# A nanobody against a bacterial phosphatase-like domain

The target is a beta-lactamase hydrolase-like protein from Alphaproteobacteria that contains a phosphatase-like domain. The sequence shown may be just one domain of it.

Target: MDIRRISEDYAVSPQIAVEDVAAIKAAGFRSVVCNRPDGEDAGQPPVAAIAEAAKAAGLDFRHVPVVSGAMTMDDVTAMAAALKDLPGPVFAYCRSGTRSANLYGFIKERGL

Starting nanobody: EVQLVESGGGLVQTGDSLRLSCAASGSDLSDWIMAWFRQAPGKQRELVARVLTPRLPYYADFAKVRFTISRDTAKQTVYLQMSSLRPEDTAVYYCAVRPVFRLYWGQGTQVTVSS

A model of the two together, with the target as the first chain:
């Protein structure tokens, strides 16, 4: 599992498996956010399976999907709202972590 | 493995315009931020502008009025349209692209603005 911390409160990762959720909890995260739409790749774990595993591990979960190459200001606003609702530290993932990192960067840049 | 090729620099007069281009290859950059930086002699490299999508550009304060960043996602190319150039805009302009933590840099293109 390739965790990349951006701040004390926020880290990003490539796609995770259901089995990774226990390690995310053990690493001290309180919330998981998926920034990836279902069905991007064959064999991609459904977001519902990750959400179920997160809930079972005592983690809050939010799905804030961002279409690759088509991030909008609405996406940034939705992610900002999710991050205000969720207990930190937050673990966010997409395919490579790039969308999750960009969302956070835009949120901070815009003071959201 | 990512390659960045800058073009469009040169010697111009105060008040002129220039358009810089940077073509990226070697990876799918659809989710990568593309940016322009500049470095004047004896100064630190500074952000000029960056863009992910046309709806999410960012400009440094000195660039907001006179410069426009854009990208062509299909060609994986980022542009910097510079207008009303001043001698203080004289610098090497660098293209940069960013996945999560690593910046990839081009070789730079010189812009010289004479009085």
């Amino acid at each position: 599992m390739d965790i990349r911390r951006i701040s004390e409160d926020y880290a990003v990762s490539p796609q995770i498996a259901v089995e990774d959720v226990a390690a995310i909890k053990a690493a001290g995260f309180r919330s998981v956010v998926c920034n990836r739409p279902d069905g991007e790749d064959a064999g991609q774990p459904p977001v519902a399976a990750i959400a179920e595993a997160a809930k079972a591990a005592g983690l809050d979960f939010r799905h804030v999907p961002v279409v690759s190459g088509a991030m909008t200001m609405d996406d940034v606003t939705a992610m900002a709202a999710a991050l205000k609702d969720l207990p930190g530290p937050v673990f966010a993932y997409c395919r490579s972590g790039t969308r999750s990192a960009n969302l956070y960067g835009f949120i901070k840049e815009r003071g959201l | 493995e990512v390659q960045l090729v800058e073009s469009g620099g040169g010697l111009v007069q105060t008040g002129d315009s220039l358009r810089l281009s940077c073509a990226a290859s070697g990876s799918d950059l659809s989710d990568w931020i593309m940016a322009w930086f500049r470095q004047a002699p004896g100064k630190q490299r500074e952000l000029v502008a960056r863009v992910l999508t046309p709806r999410l550009p960012y400009y440094a304060d000195f660039a907001k009025v006179r410069f426009t960043i854009s990208r062509d996602t299909a060609k994986q190319t980022v542009y910097l349209q510079m207008s009303s150039l001043r001698p203080e805009d004289t610098a090497v302009y660098y293209c940069a692209v960013r996945p999560v933590f690593r910046l990839y840099w081009g070789q730079g293109t010189q812009v010289t603005v004479s009085s």

The site combines a loop (S68 to T72), helical surfaces (M73, V76 and residues from T98 to R110) and a strand patch (R4, I6, V12). The binder's CDR1 lies near target R99, its CDR2 near M71 and F106, and its CDR3 near R4. Numbering is sequential along each chain and follows no antibody convention.

Nothing here is measured: all structures and effects on binding are computed. Each design is made from, and compared with, the best one so far, called the working design.

## V100T

The CDR3 mutation V100T leaves the ranking about the same and is not kept. Valine rests against target R4, G97 and T98, whereas threonine, similar in shape but more polar, only grazes S96, G97 and T98. The valine's contacts apparently contribute little that threonine cannot replace.

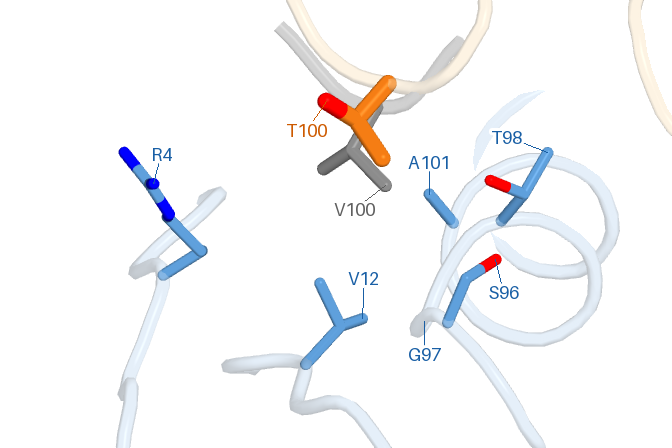
Binder V100T near target R4, G97 and T98, with the old side chain gray, the new one orange and target residues blue. The close-ups each come from a single predicted structure, whose polar contacts are dashed; some don't hold up in repeat predictions, and the text doesn't count them.

## R55E/Y58H

Together, R55E and Y58H in CDR2 are predicted to boost binding greatly, and this becomes the working design. Binder R55 has no stable partner, but glutamate lies against target T72 and hydrogen-bonds to the backbone of M73. At binder position 58, tyrosine's contact with target E109 dwindles to a light touch from histidine.

A carboxylate is well suited to accepting a hydrogen bond from a backbone amide, making E55 a plausible source of the gain, although neither mutation is tested alone.

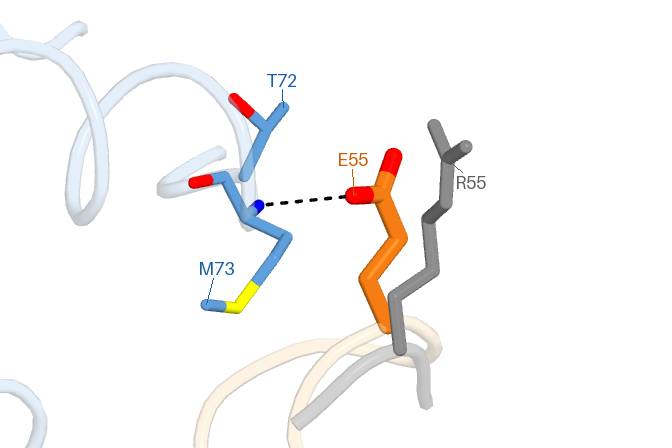
Binder R55E beside target T72 and M73.

## L56A/F101D

With L56A in CDR2 and F101D in CDR3, predicted affinity falls sharply. In the working design, L56 meets target M71 and F106, while F101 leans on target R4 and I6. The variant cannot be placed reliably, so its contacts are unknown. Alanine removes much of a nonpolar side chain and aspartate replaces an aromatic ring with a charge; either could be responsible.

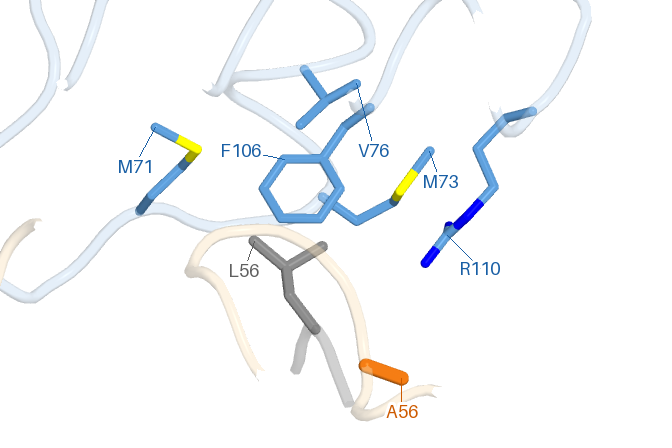
Binder L56A, overlaid on the earlier design's pose, near target M71, V76 and F106.

## L52V

The CDR2 mutation L52V ranks far worse. Leucine reaches target M71, N102 and F106, but valine retains only F106. Both side chains are hydrophobic, so the loss probably reflects shape: valine is shorter and branches closer to the backbone, and seems unable to span the patch.

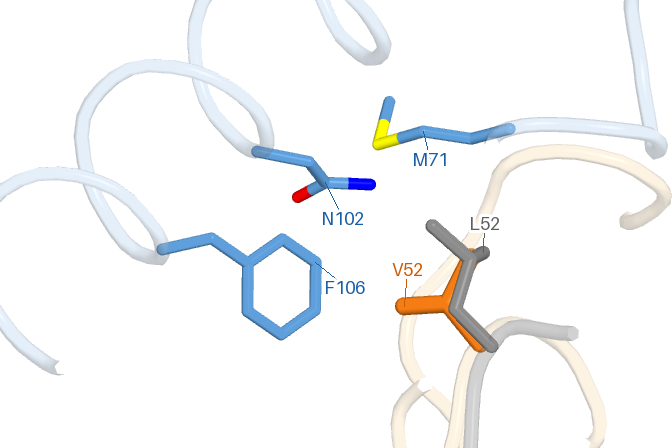
Binder L52V with target M71, N102 and F106.

## E55D/L56N

Combining E55D with L56N is predicted to diminish binding greatly. Binder E55 normally engages target T72 and the M73 backbone, and its neighbor L56 covers target M71 and F106. No dependable arrangement emerges for the variant. Aspartate may be too short for the hydrogen bond, and asparagine too polar for the hydrophobic surface, but the two effects cannot be separated.

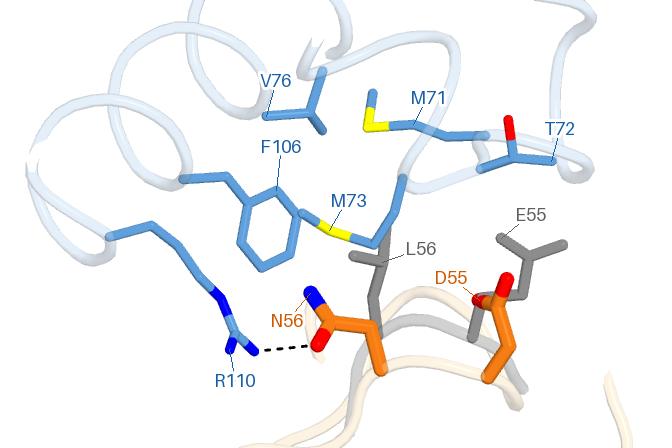
Binder E55D/L56N near target M71, T72, M73 and F106.

## D31N/I33R

The CDR1 pair D31N/I33R ranks much worse. Binder D31 is richly connected: it nestles against target S68, T98 and R99, forms a salt bridge with R99, and hydrogen-bonds to S68 and the G69 backbone. Its own backbone bonds to target N102, which binder I33 also contacts.

The variant's position on the target is uncertain. Removing a negative charge and adding a bulky positive one could make the loop a poor match for the surface around target R99.

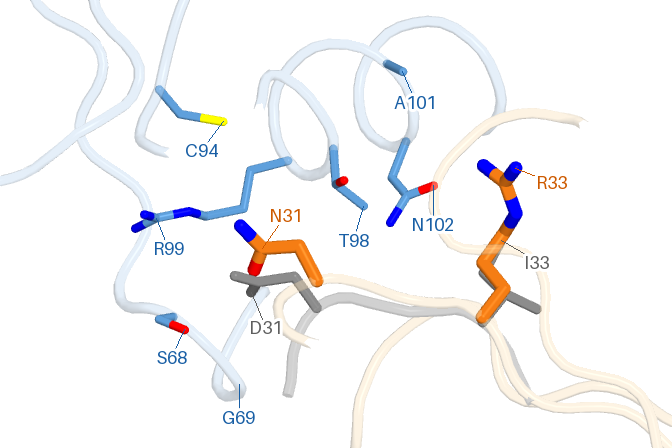
Binder D31N/I33R, overlaid on the earlier design's pose, near target S68, R99 and N102.

## P99V

Predicted affinity holds about level with P99V in CDR3, and the working design keeps proline. Proline skims target T98 and N102, while valine settles more firmly against T98. Elsewhere, binder I33 gains contact with target F106, binder L56 reaches target V76, and the backbone of binder P57 hydrogen-bonds to target R110. These additions bring no evident benefit, so a busier interface need not be a better one.

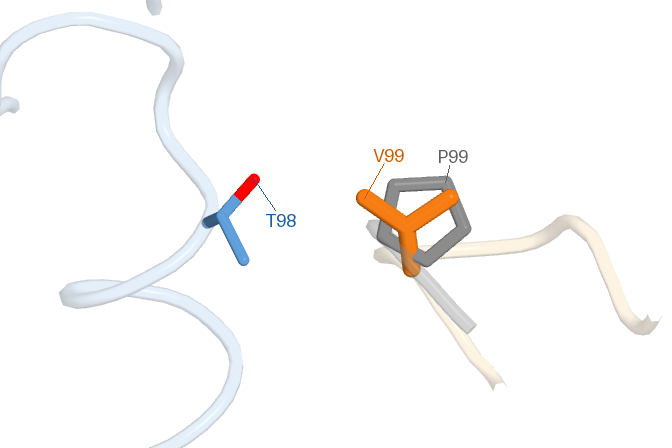
Binder P99V beside target T98.

## F101M

F101M makes no appreciable difference to the ranking and is set aside. The binder's phenylalanine lies against target R4 and I6, whereas the flexible methionine only brushes R5 and I6. Since loosening this contact costs so little, the aromatic ring appears dispensable.

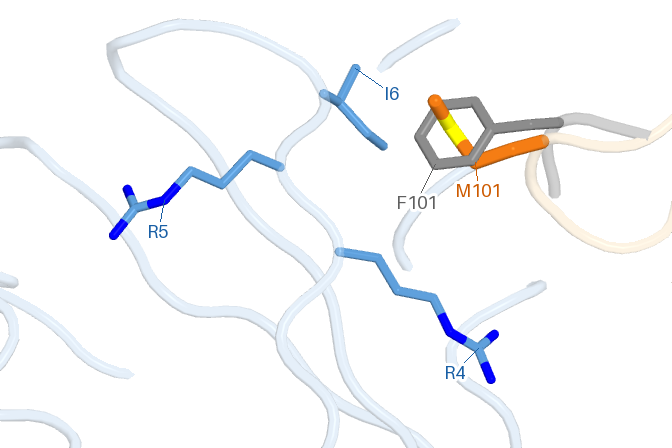
Binder F101M near target R4, R5 and I6.

## V100I/F101G

Predicted affinity rises with V100I/F101G, and both mutations enter the working design. Beforehand, binder V100 sits only loosely among target R4, V12, G97, T98 and A101. Isoleucine fits closely against R4, G97, T98 and A101, and its backbone hydrogen-bonds to R4. Glycine gives up the phenylalanine's contact with target I6 and scarcely reaches R4.

The extra carbon of isoleucine may fill the space better, and glycine may let the loop settle. The gain can be assigned only to the pair.

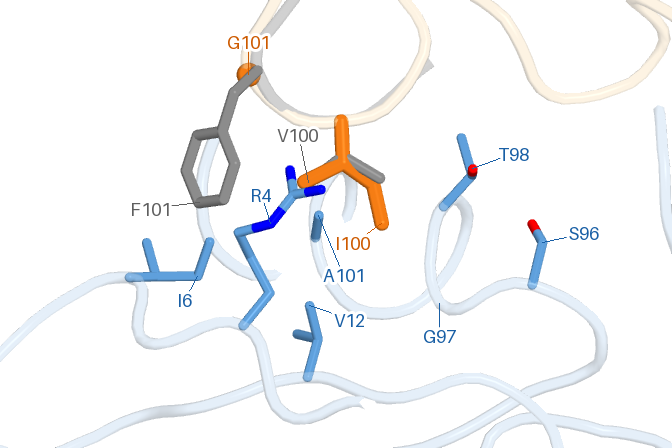
Binder V100I/F101G among target R4, I6, G97, T98 and A101.

## L52V/P99V

The design carrying L52V/P99V ranks far worse. Binder position 52 again loses target M71 and keeps F106, while V99 makes a glancing contact with target T98 where proline has no regular partner. Binder L56 picks up target T72, but the backbone bond from binder I100 to target R4 disappears. Given the earlier single mutations, L52V is the likelier cause.

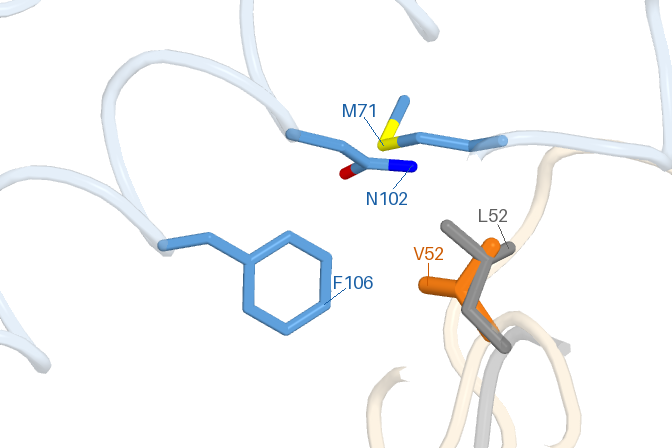
Binder L52V beside target M71, N102 and F106.

## D31N

On its own, D31N is predicted to diminish binding. Asparagine preserves the hydrogen bonds to target S68, G69 and N102 and the fit against S68, T98 and R99, but it cannot form the salt bridge with R99. An added contact between binder L52 and target N102 does not compensate. Because the two side chains are almost the same shape, the comparison suggests that the charge itself matters.

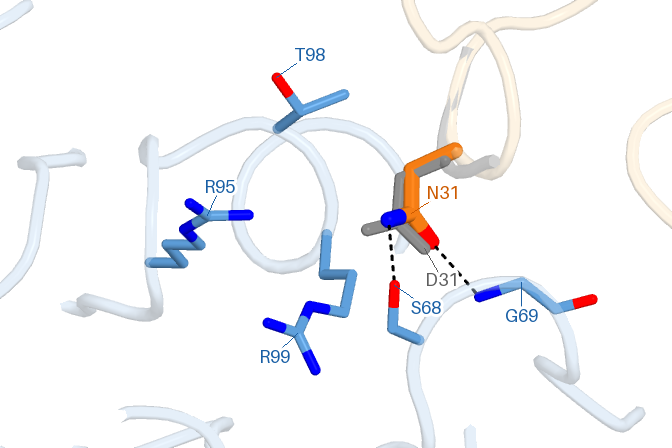
Binder D31N with target S68, G69, T98 and R99.

## H58K

H58K in CDR2 ranks better and is carried forward. Histidine makes only marginal contact with target E109, whereas lysine forms a salt bridge with it. A longer, flexible side chain with a dependable positive charge probably suits this acidic spot, which binder R50 also engages.

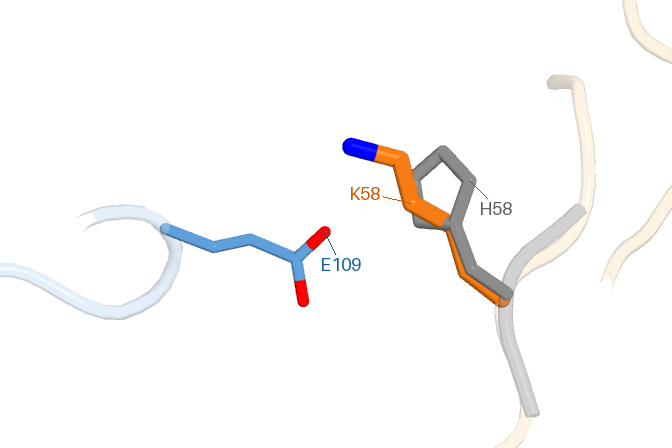
Binder H58K beside target E109.

## L56K/K58L

Predicted affinity falls steeply with L56K/K58L. In the working design, L56 lies against target M71, M73 and F106, and K58 pairs with target E109. Swapping them yields no trustworthy model of the complex. The loop's composition is unchanged, but in the old arrangement a charge would face the nonpolar patch and a leucine would face the acid, a likely mismatch at both places.

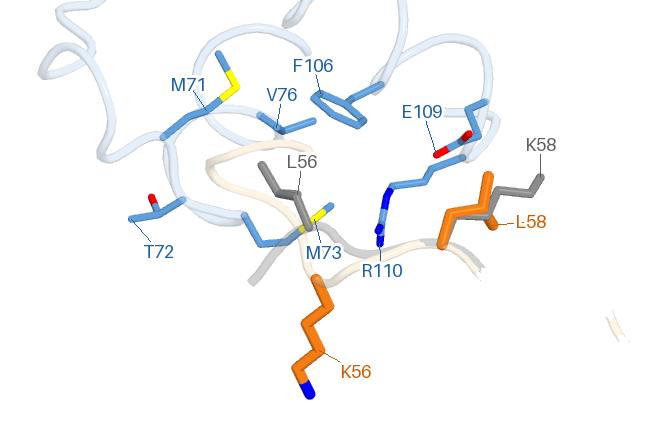
Binder L56K/K58L, overlaid on the earlier design's pose, near target M71, M73, F106 and E109.

## I100F

The CDR3 mutation I100F ranks worse. Isoleucine contacts target R4, G97 and T98. Phenylalanine keeps R4, makes a backbone hydrogen bond to it and reaches V12 and A101, but loses G97 and T98. The ring may be too large to sit where the aliphatic side chain does.

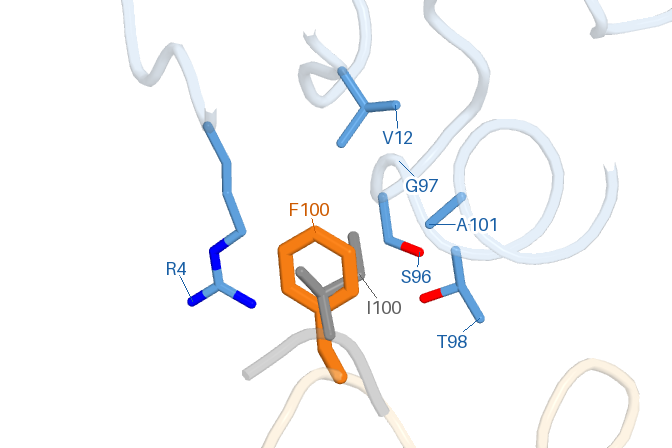
Binder I100F among target R4, V12, G97, T98 and A101.

## L52Y

L52Y is predicted to diminish binding severely. Tyrosine keeps the leucine's contacts with target M71 and F106 and adds N102, so the contacts alone do not explain the result. Crowding or a poorly accommodated hydroxyl is possible. With the smaller valine also disfavored, this binder position seems to need a close match in size and shape.

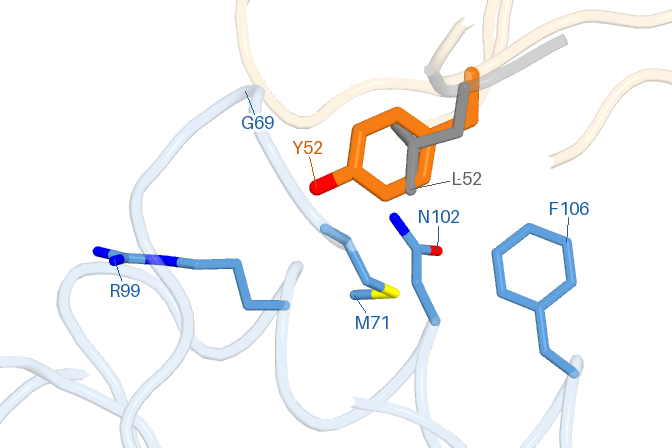
Binder L52Y near target M71, N102 and F106.

## P57T

With P57T in CDR2, predicted affinity rises, and threonine joins the working design. Proline only brushes target R110, and threonine has no persistent target contact, so no direct interaction accounts for the gain. Releasing the proline's backbone constraint might help neighboring binder residues take up their positions.

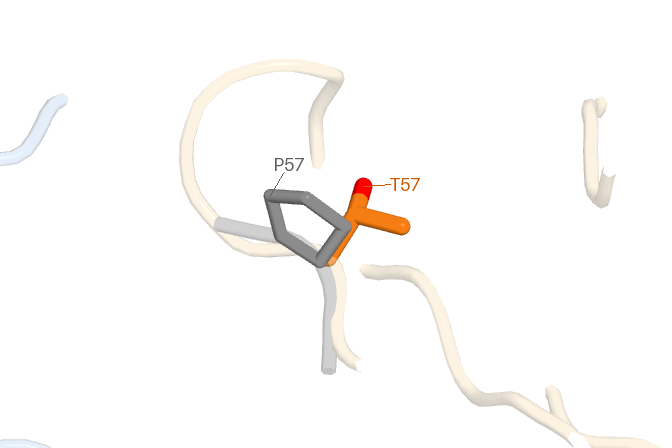
Binder P57T, with no target residue close enough to be drawn.

## L56Y/P99L

The combination L56Y/P99L ranks much worse and is not adopted. Binder L56 contacts target M71, V76 and F106; tyrosine keeps V76 and F106 but trades M71 for M73 and R110. Binder L99 meets target T98, where proline makes no lasting contact.

Elsewhere, binder I33 loses target N102 and F106, and binder L52 loses target M71. The larger side chains may push the interface out of register, though neither mutation is isolated.

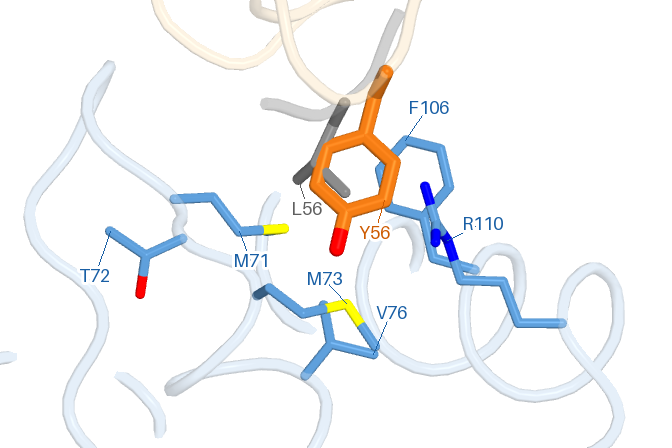
Binder L56Y among target M71, M73, V76, F106 and R110.

## The final design: R55E/P57T/Y58K/V100I/F101G

The best design overall is the one completed by P57T. It ranks far better than the starting nanobody, and its interface is predicted with confidence.

Final nanobody: EVQLVESGGGLVQTGDSLRLSCAASGSDLSDWIMAWFRQAPGKQRELVARVLTPELTKYADFAKVRFTISRDTAKQTVYLQMSSLRPEDTAVYYCAVRPIGRLYWGQGTQVTVSS

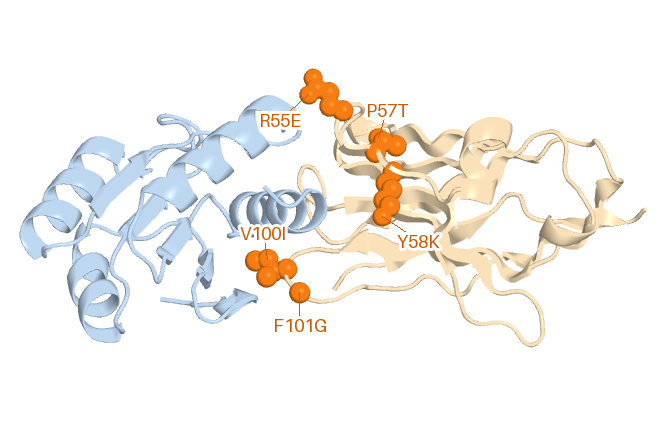
The whole final complex, with the target pale blue, the binder pale orange and side chains that differ from the start as orange spheres.

## What the target wants from a binder

The predictions favor leucines at binder positions 52 and 56, covering the hydrophobic patch around target M71 and F106, with binder I33 alongside. Polar contacts frame this center. Binder D31 supplies a negative charge for target R99, binder R50 pairs with target E109, and binder T53 and E55 hydrogen-bond to the target backbone at M71 and M73. Lysine is preferred to histidine at binder position 58, although its salt bridge to target E109 is not a steady feature of the final model. Threonine is preferred to proline at 57, for reasons that remain unclear.

In CDR3, the favored combination is isoleucine at 100, against target R4, G97, T98 and A101, with glycine at 101, where a large side chain seems unnecessary.

The predictions argue against neutralizing binder D31, replacing L52 with a shorter or an aromatic side chain, and putting phenylalanine at 100. Every design that replaces L56 also ranks far worse, though always with a second mutation present. Matching shape and charge at these positions appears to matter more than adding contacts.